Designing a minibinder against a DUF3846 domain

How can a small protein grip a surface made mostly of beta strands? Exposed backbone groups need hydrogen-bond partners at the right distance and angle, while the mix of greasy and charged side chains around them must also be accommodated. That is the problem posed by this site on a DUF3846 domain-containing protein from Gammaproteobacteria. All structures and binding outcomes here are predictions, with no affinity measurements behind them.

Target sequence: MSVAIKFEIKGTPTTGYVLFKTYEEIGYNKLASFQQLVGGLIEPVAYIDGAVLLMNENALNDGLLAWRVPPELERIVPEHFRVNGHKVLCGPVILVADDGEDYHGFKTVELAENALK

Starting binder, 93 residues: SEALRRLARKLARARRAAEEMKRLRKEEFGADRSRVIVKGADADKPDGPVEVTVEFKALLGGRPVTNSAHSIVPPDEDRAAARLWLIAEGIAQ

The two are predicted to dock like this:
Amino acid sequence: MSVAIKFEIKGTPTTGYVLFKTYEEIGYNKLASFQQLVGGLIEPVAYIDGAVLLMNENALNDGLLAWRVPPELERIVPEHFRVNGHKVLCGPVILVADDGEDYHGFKTVELAENALK
Amino acid sequence: SEALRRLARKLARARRAAEEMKRLRKEEFGADRSRVIVKGADADKPDGPVEVTVEFKALLGGRPVTNSAHSIVPPDEDRAAARLWLIAEGIAQ
């Protein structure tokens, strides 16, 4: 099993916006999976021990929704993402494993959650 | 009496948000069962925001996992700022 944690904002101005946290499968073609999940070419925006947070590198230009990071991401998202007192990311974002040589899915959901601690 | 009315409105907003989050969850993931977690709905802070989390089961490669959706329901007092706050938070009403 190969797992990423995905954060994705959904909704409309009428219905309101909801931040979804889902576990997603990473296929054999890892790069294709990463790109499909973030909706474009990937950009690393945060590094932590054993993991990397990936975002669509063109998210702002693509008009994707911005969202305030939840408490569990506050620690790992760099301060330069802070806008008017709140750290903000844009579009779908995934957390994947990083062993220093390659990005890949976590072997288990538990390993993925441990990286967020 | 006024504090109780404010708390009742706050709880009503939390209930509407939870129902909308369940609707969005069902549309996007097809799951019928969910667990609702509400924080900040206490009588001592009738005007404060309410945090609503909806947990739902899904399959990942045939294995059960628990996904979640999160929303903070802002105070009623500033609807324009609340809308901007929800957009910045990525959280439904």

In the starting model, the binder's third strand pairs with the target backbone at Leu19 and Lys21, and both binder helices add contacts nearby. Each round mutates the baseline, meaning the best design so far.

1. What happens when binder Glu20, in the first helix, is changed to Ser? Predicted affinity decreases. Glu20 rests against target Thr15, and with serine the binder cannot be placed reliably. The shorter side chain may fail to reach that threonine. The starting design remains the baseline.

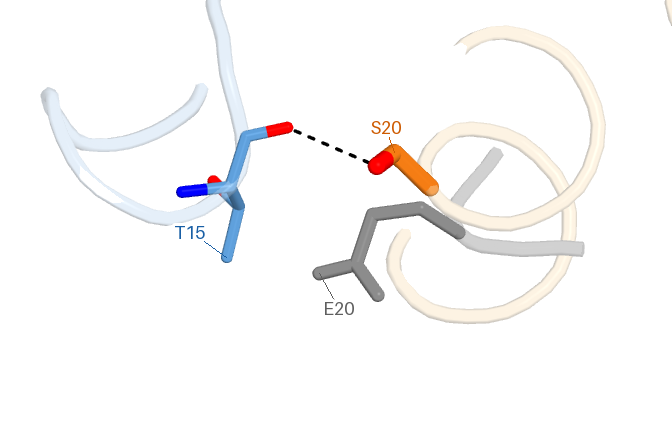
Binder Glu20 to Ser beside target Thr15, with the old side chain gray, the new one orange and target residues blue. These views use one predicted model apiece and draw its polar contacts as dashes; a bond that most other predictions lack is treated as absent in the text.

2. How does the binder fare with Gly61 to Asn in a loop, His70 to Gln in the third strand and Arg83 to Thr in the second helix? It is predicted to bind better, and all three mutations enter the baseline. Asn61 leans on target Glu25, which glycine only grazed, and Gln70 keeps the backbone hydrogen bond to target Leu19. Where Arg83 touched target Pro13 and bonded to its backbone, Thr83 makes two hydrogen bonds to the backbone of target Thr15. The binder also shifts, so that target Val18 meets binder Ser71, Leu86 and Ile87 instead of Met21 and Leu24. This round alone cannot divide the credit.

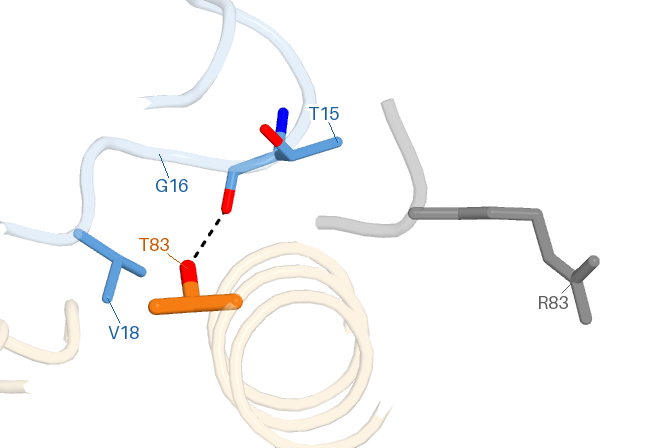
Binder Arg83 to Thr near target Thr15, Gly16 and Val18, with the old binder superimposed on the new pose.

3. What follows from Asn67 to Met and Gln70 to Met in the binder's third strand, together with Thr83 to His? The result is a large predicted loss, and the baseline stands. Asn67 normally sits against target Thr22 and bonds to the backbone of target Tyr23, while Gln70 and Thr83 hold target Leu19 and Thr15. The variant has no dependable binding arrangement. Losing polar side chains that meet the target backbone is a plausible cause, though no single mutation can be blamed.

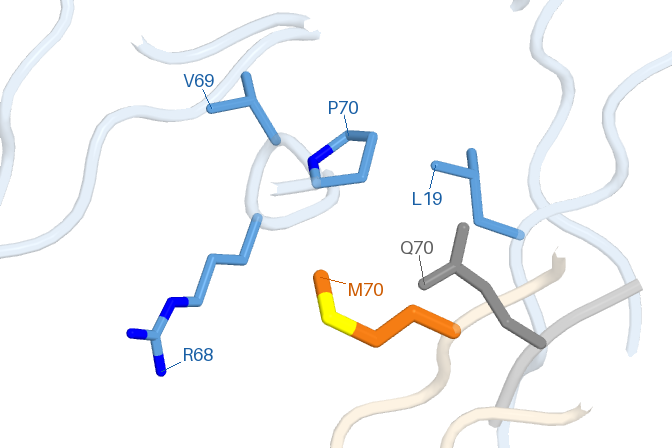
Binder Gln70 to Met with target Leu19, Arg68, Val69 and Pro70.

4. What does binder Thr83 to Arg do on its own? Predicted affinity is far lower, so threonine stays. The hydrogen bonds to target Thr15 give way to an uncertain placement of the whole binder. Arginine is accommodated in the starting design, but the shifted helix probably needs a short side chain to approach the target backbone.

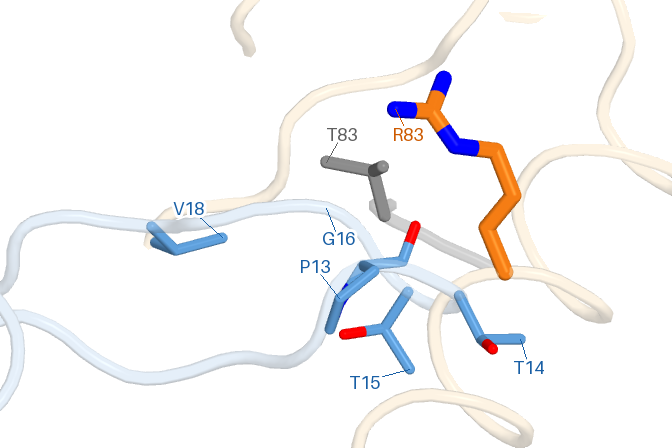
Binder Thr83 to Arg, overlaid on the baseline pose, with target Pro13, Thr14, Thr15, Gly16 and Val18.

5. What about Trp85 to Leu, in the binder's second helix? This variant is predicted to bind more tightly and becomes the baseline. Neither side chain touches the target consistently, so the contacts do not explain the result. Leucine favors helices and might suit the binder's own fold.

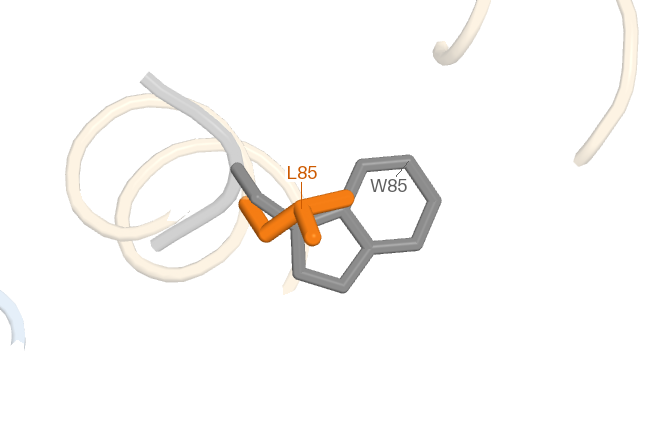
Binder Trp85 to Leu, with no target residue near enough to draw.

6. With Leu85 in place, how does binder Thr83 to Arg behave? Predicted affinity again decreases sharply, and threonine is retained. The binder adopts a different pose, in which Arg83 lacks the bonds to target Thr15 and merely brushes the target's Leu60. The same outcome in two backgrounds suggests that threonine helps set the docking geometry.

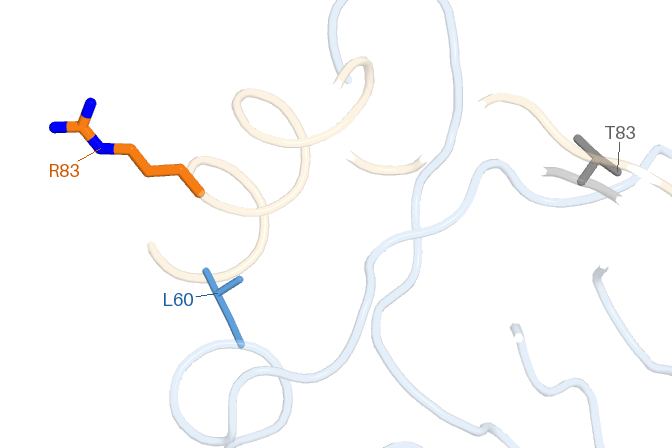
Binder Thr83 to Arg near target Leu60, with the old binder superimposed on the new pose.

7. What if the binder takes Ser68 to Met and Ile72 to Gln in the third strand, plus Ala82 to Arg and Leu86 to Ala in the second helix? It is predicted to bind much worse, and none is kept. Met68 preserves the backbone bond to target Lys21 and adds packing there, while Gln72 loses a faint touch on target Tyr17. Ala82's fit against target Thr15 becomes a glancing arginine contact with Thr14 and Thr15. Ala86 gives up target Val18 and only skims Thr15, and binder Gln93 loses its hydrogen bond to target Lys10. Poorer helix packing may outweigh the added strand contact.

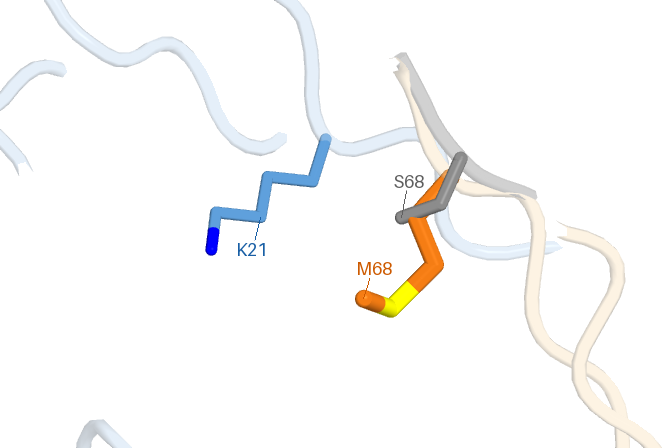
Binder Ser68 to Met beside target Lys21.

8. How does Ala69 to Ser, in the binder's third strand, turn out? It brings a large predicted loss, so alanine stays. Ala69 presses its methyl group against target Phe20, whereas the serine variant finds no convincing placement. A hydroxyl is costly to bury without a hydrogen-bond partner, which may be the difficulty beside this ring.

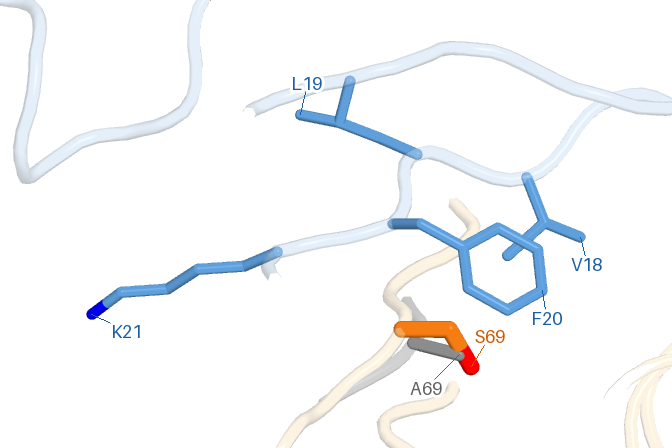
Binder Ala69 to Ser with target Val18, Leu19, Phe20 and Lys21.

9. What is the effect of binder Thr83 to Gln? The variant is predicted to bind far more weakly and is set aside. No trustworthy pose replaces the one bonded to target Thr15. Glutamine can form hydrogen bonds, but like arginine it holds its polar group far from the backbone, so reach seems to matter as well as polarity.

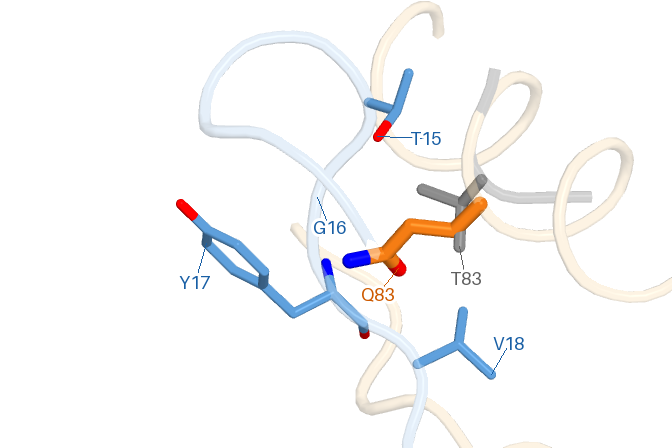
Binder Thr83 to Gln with target Thr15, Gly16, Tyr17 and Val18.

10. What comes of Ser68 to Asp, Gln70 to Val and Ser71 to Leu in the third strand, with Gln93 to Leu at the binder's tail? Predicted affinity is much lower, leaving the baseline unchanged. The original residues hydrogen-bond to target Lys21, Leu19, Tyr17 and Lys10, respectively, and Gln70 and Ser71 also lie against target Leu19 and Val18. The variant's position is unresolved. Leucine might crowd Val18, or aspartate might disfavor the strand, but these effects cannot be separated.

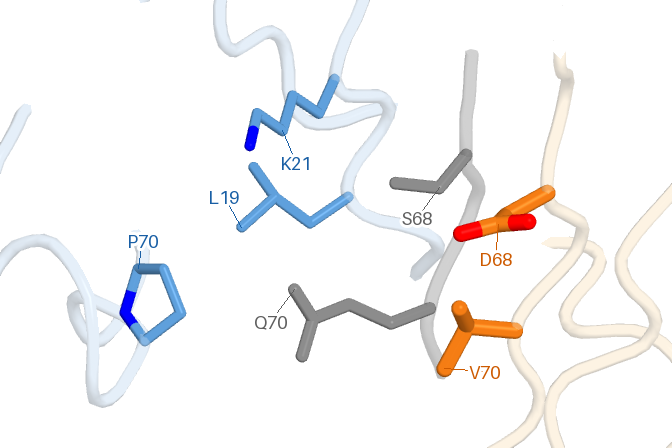
Binder Gln70 to Val and Ser68 to Asp, overlaid on the baseline pose, with target Leu19, Lys21 and Pro70.

11. And binder Ser71 to Ala alone? Predicted affinity increases, and Ala71 joins the baseline. The hydrogen bond to the backbone of target Tyr17 disappears, while contact with target Val18 remains. A methyl group probably suits that greasy neighbor better, since a hydrogen bond does not always repay the cost of taking a hydroxyl out of water.

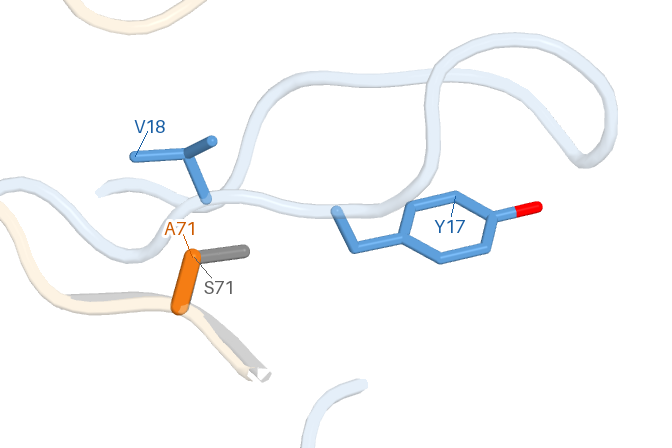
Binder Ser71 to Ala beside target Tyr17 and Val18.

12. How does the design respond to binder Asn67 to Leu? It is predicted to bind far worse, so asparagine remains. Asn67 both touches target Thr22 and bonds to the backbone of target Tyr23, and with leucine the model offers no reliable complex. Leucine is similar in size but has no side-chain amide, which suggests that this hydrogen bond is worth its cost.

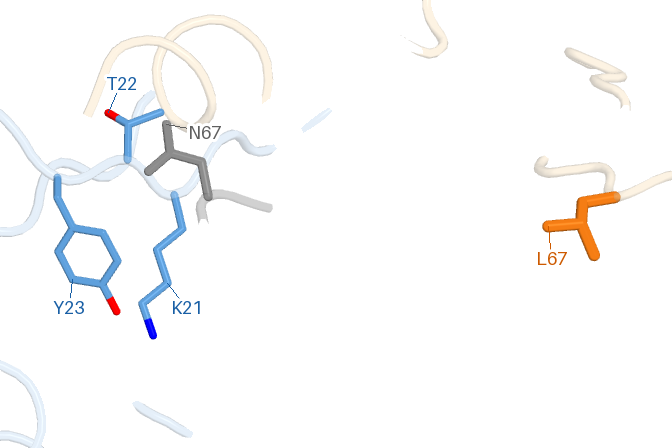
Binder Asn67 to Leu, overlaid on the baseline pose, with target Lys21, Thr22 and Tyr23.

13. What does Ile72 to Leu do in the binder's third strand? Predicted affinity is about the same, and the baseline keeps isoleucine. Neither residue has a lasting target contact, which fits a neutral exchange of similar side chains.

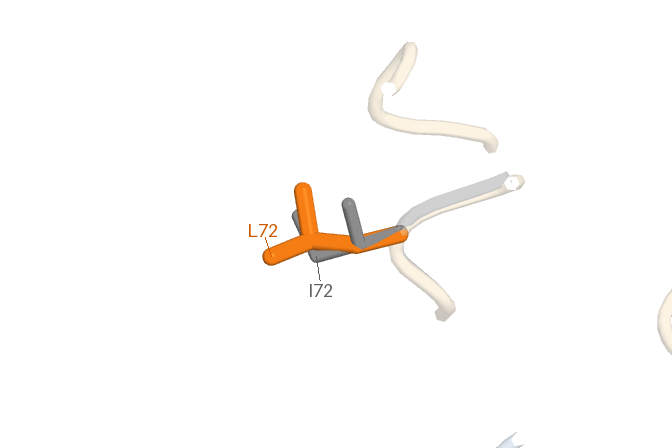
Binder Ile72 to Leu, with no target residue close enough to show.

14. What happens with Arg16 to Ala in the binder's first helix? Predicted binding is essentially unchanged, and Arg16 stays. Neither residue engages the target steadily, so this positive charge appears to contribute little.

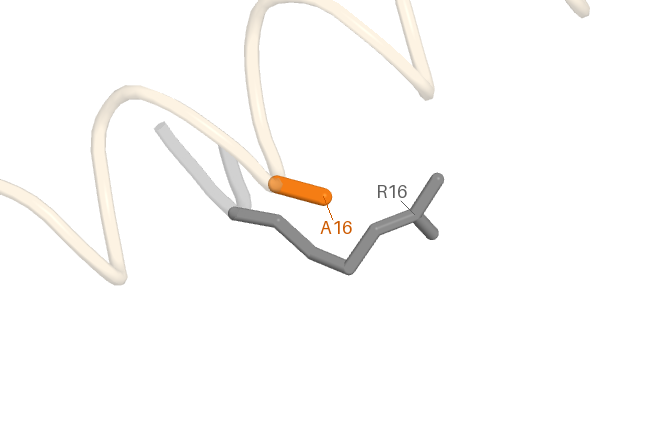
Binder Arg16 to Ala, with no target residue within drawing range.

15. How does the binder fare with Glu20 to Ala and Arg25 to Leu in the first helix, Val50 to Ile in a loop and Phe56 to Tyr in the second strand? There is a predicted gain, and all four are carried forward. None of the old residues contacts the target steadily, and of the new ones only Tyr56 lightly touches it, at Phe20 and Thr22. Binder Asn61 meanwhile loses its packing against target Glu25, so the contacts offer no clear explanation. Unlike in round 1, Glu20 has already left target Thr15, which may be why shortening it is now tolerated.

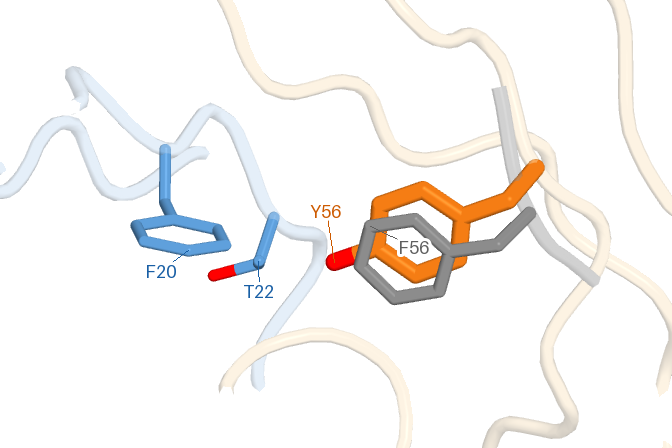
Binder Phe56 to Tyr with target Phe20 and Thr22.

16. What about Ser34 to Ile, in the binder's first strand? Predicted affinity is higher, and the mutation is kept. Neither residue makes steady contact with the target, but binder Leu86 gains packing against target Lys10. Isoleucine favors strands and may act indirectly through the binder's fold.

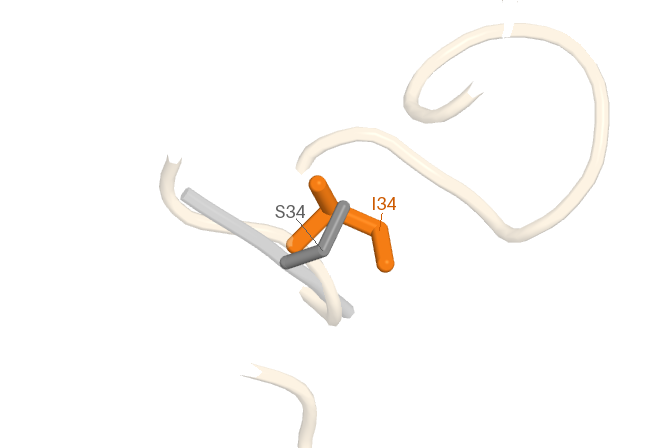
Binder Ser34 to Ile, with no target residue near enough to appear.

The design from round 16 is the best overall and is predicted to bind far more tightly than the start. It carries Glu20 to Ala, Arg25 to Leu, Ser34 to Ile, Val50 to Ile, Phe56 to Tyr, Gly61 to Asn, His70 to Gln, Ser71 to Ala, Arg83 to Thr and Trp85 to Leu, and its interface is modelled with confidence.

Final sequence: SEALRRLARKLARARRAAEAMKRLLKEEFGADRIRVIVKGADADKPDGPIEVTVEYKALLNGRPVTNSAQAIVPPDEDRAAATLLLIAEGIAQ

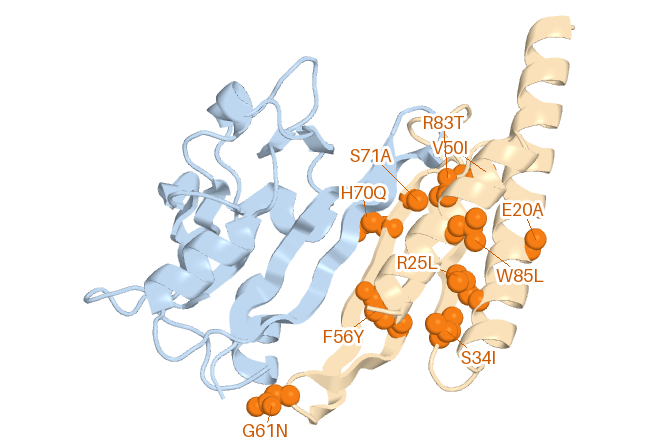
The final complex, with the target pale blue, the binder pale orange and side chains that differ from the start as orange spheres.

For this target, the predictions favor a binder strand whose positions 68 and 70 pair with the backbone of target Lys21 and Leu19. Small nonpolar side chains, Ala69 and Ala71, suit target Phe20 and Val18, while Asn67 offers an amide to the backbone of target Tyr23. Binder Leu60 and Val65 also cover that tyrosine, though neither is tested by mutation. On the second helix, the predictions favor short, polar Thr83 against target Thr15, with small Ala82 beside it and hydrophobic Leu86 and Ile87 over target Val18. Positions outside the interface, such as 34 and 85, are also worth exploring. The changes to avoid are long side chains at binder position 83, a hydroxyl at 69, a nonpolar replacement at 67 and, less certainly, anything that loosens the second helix's packing.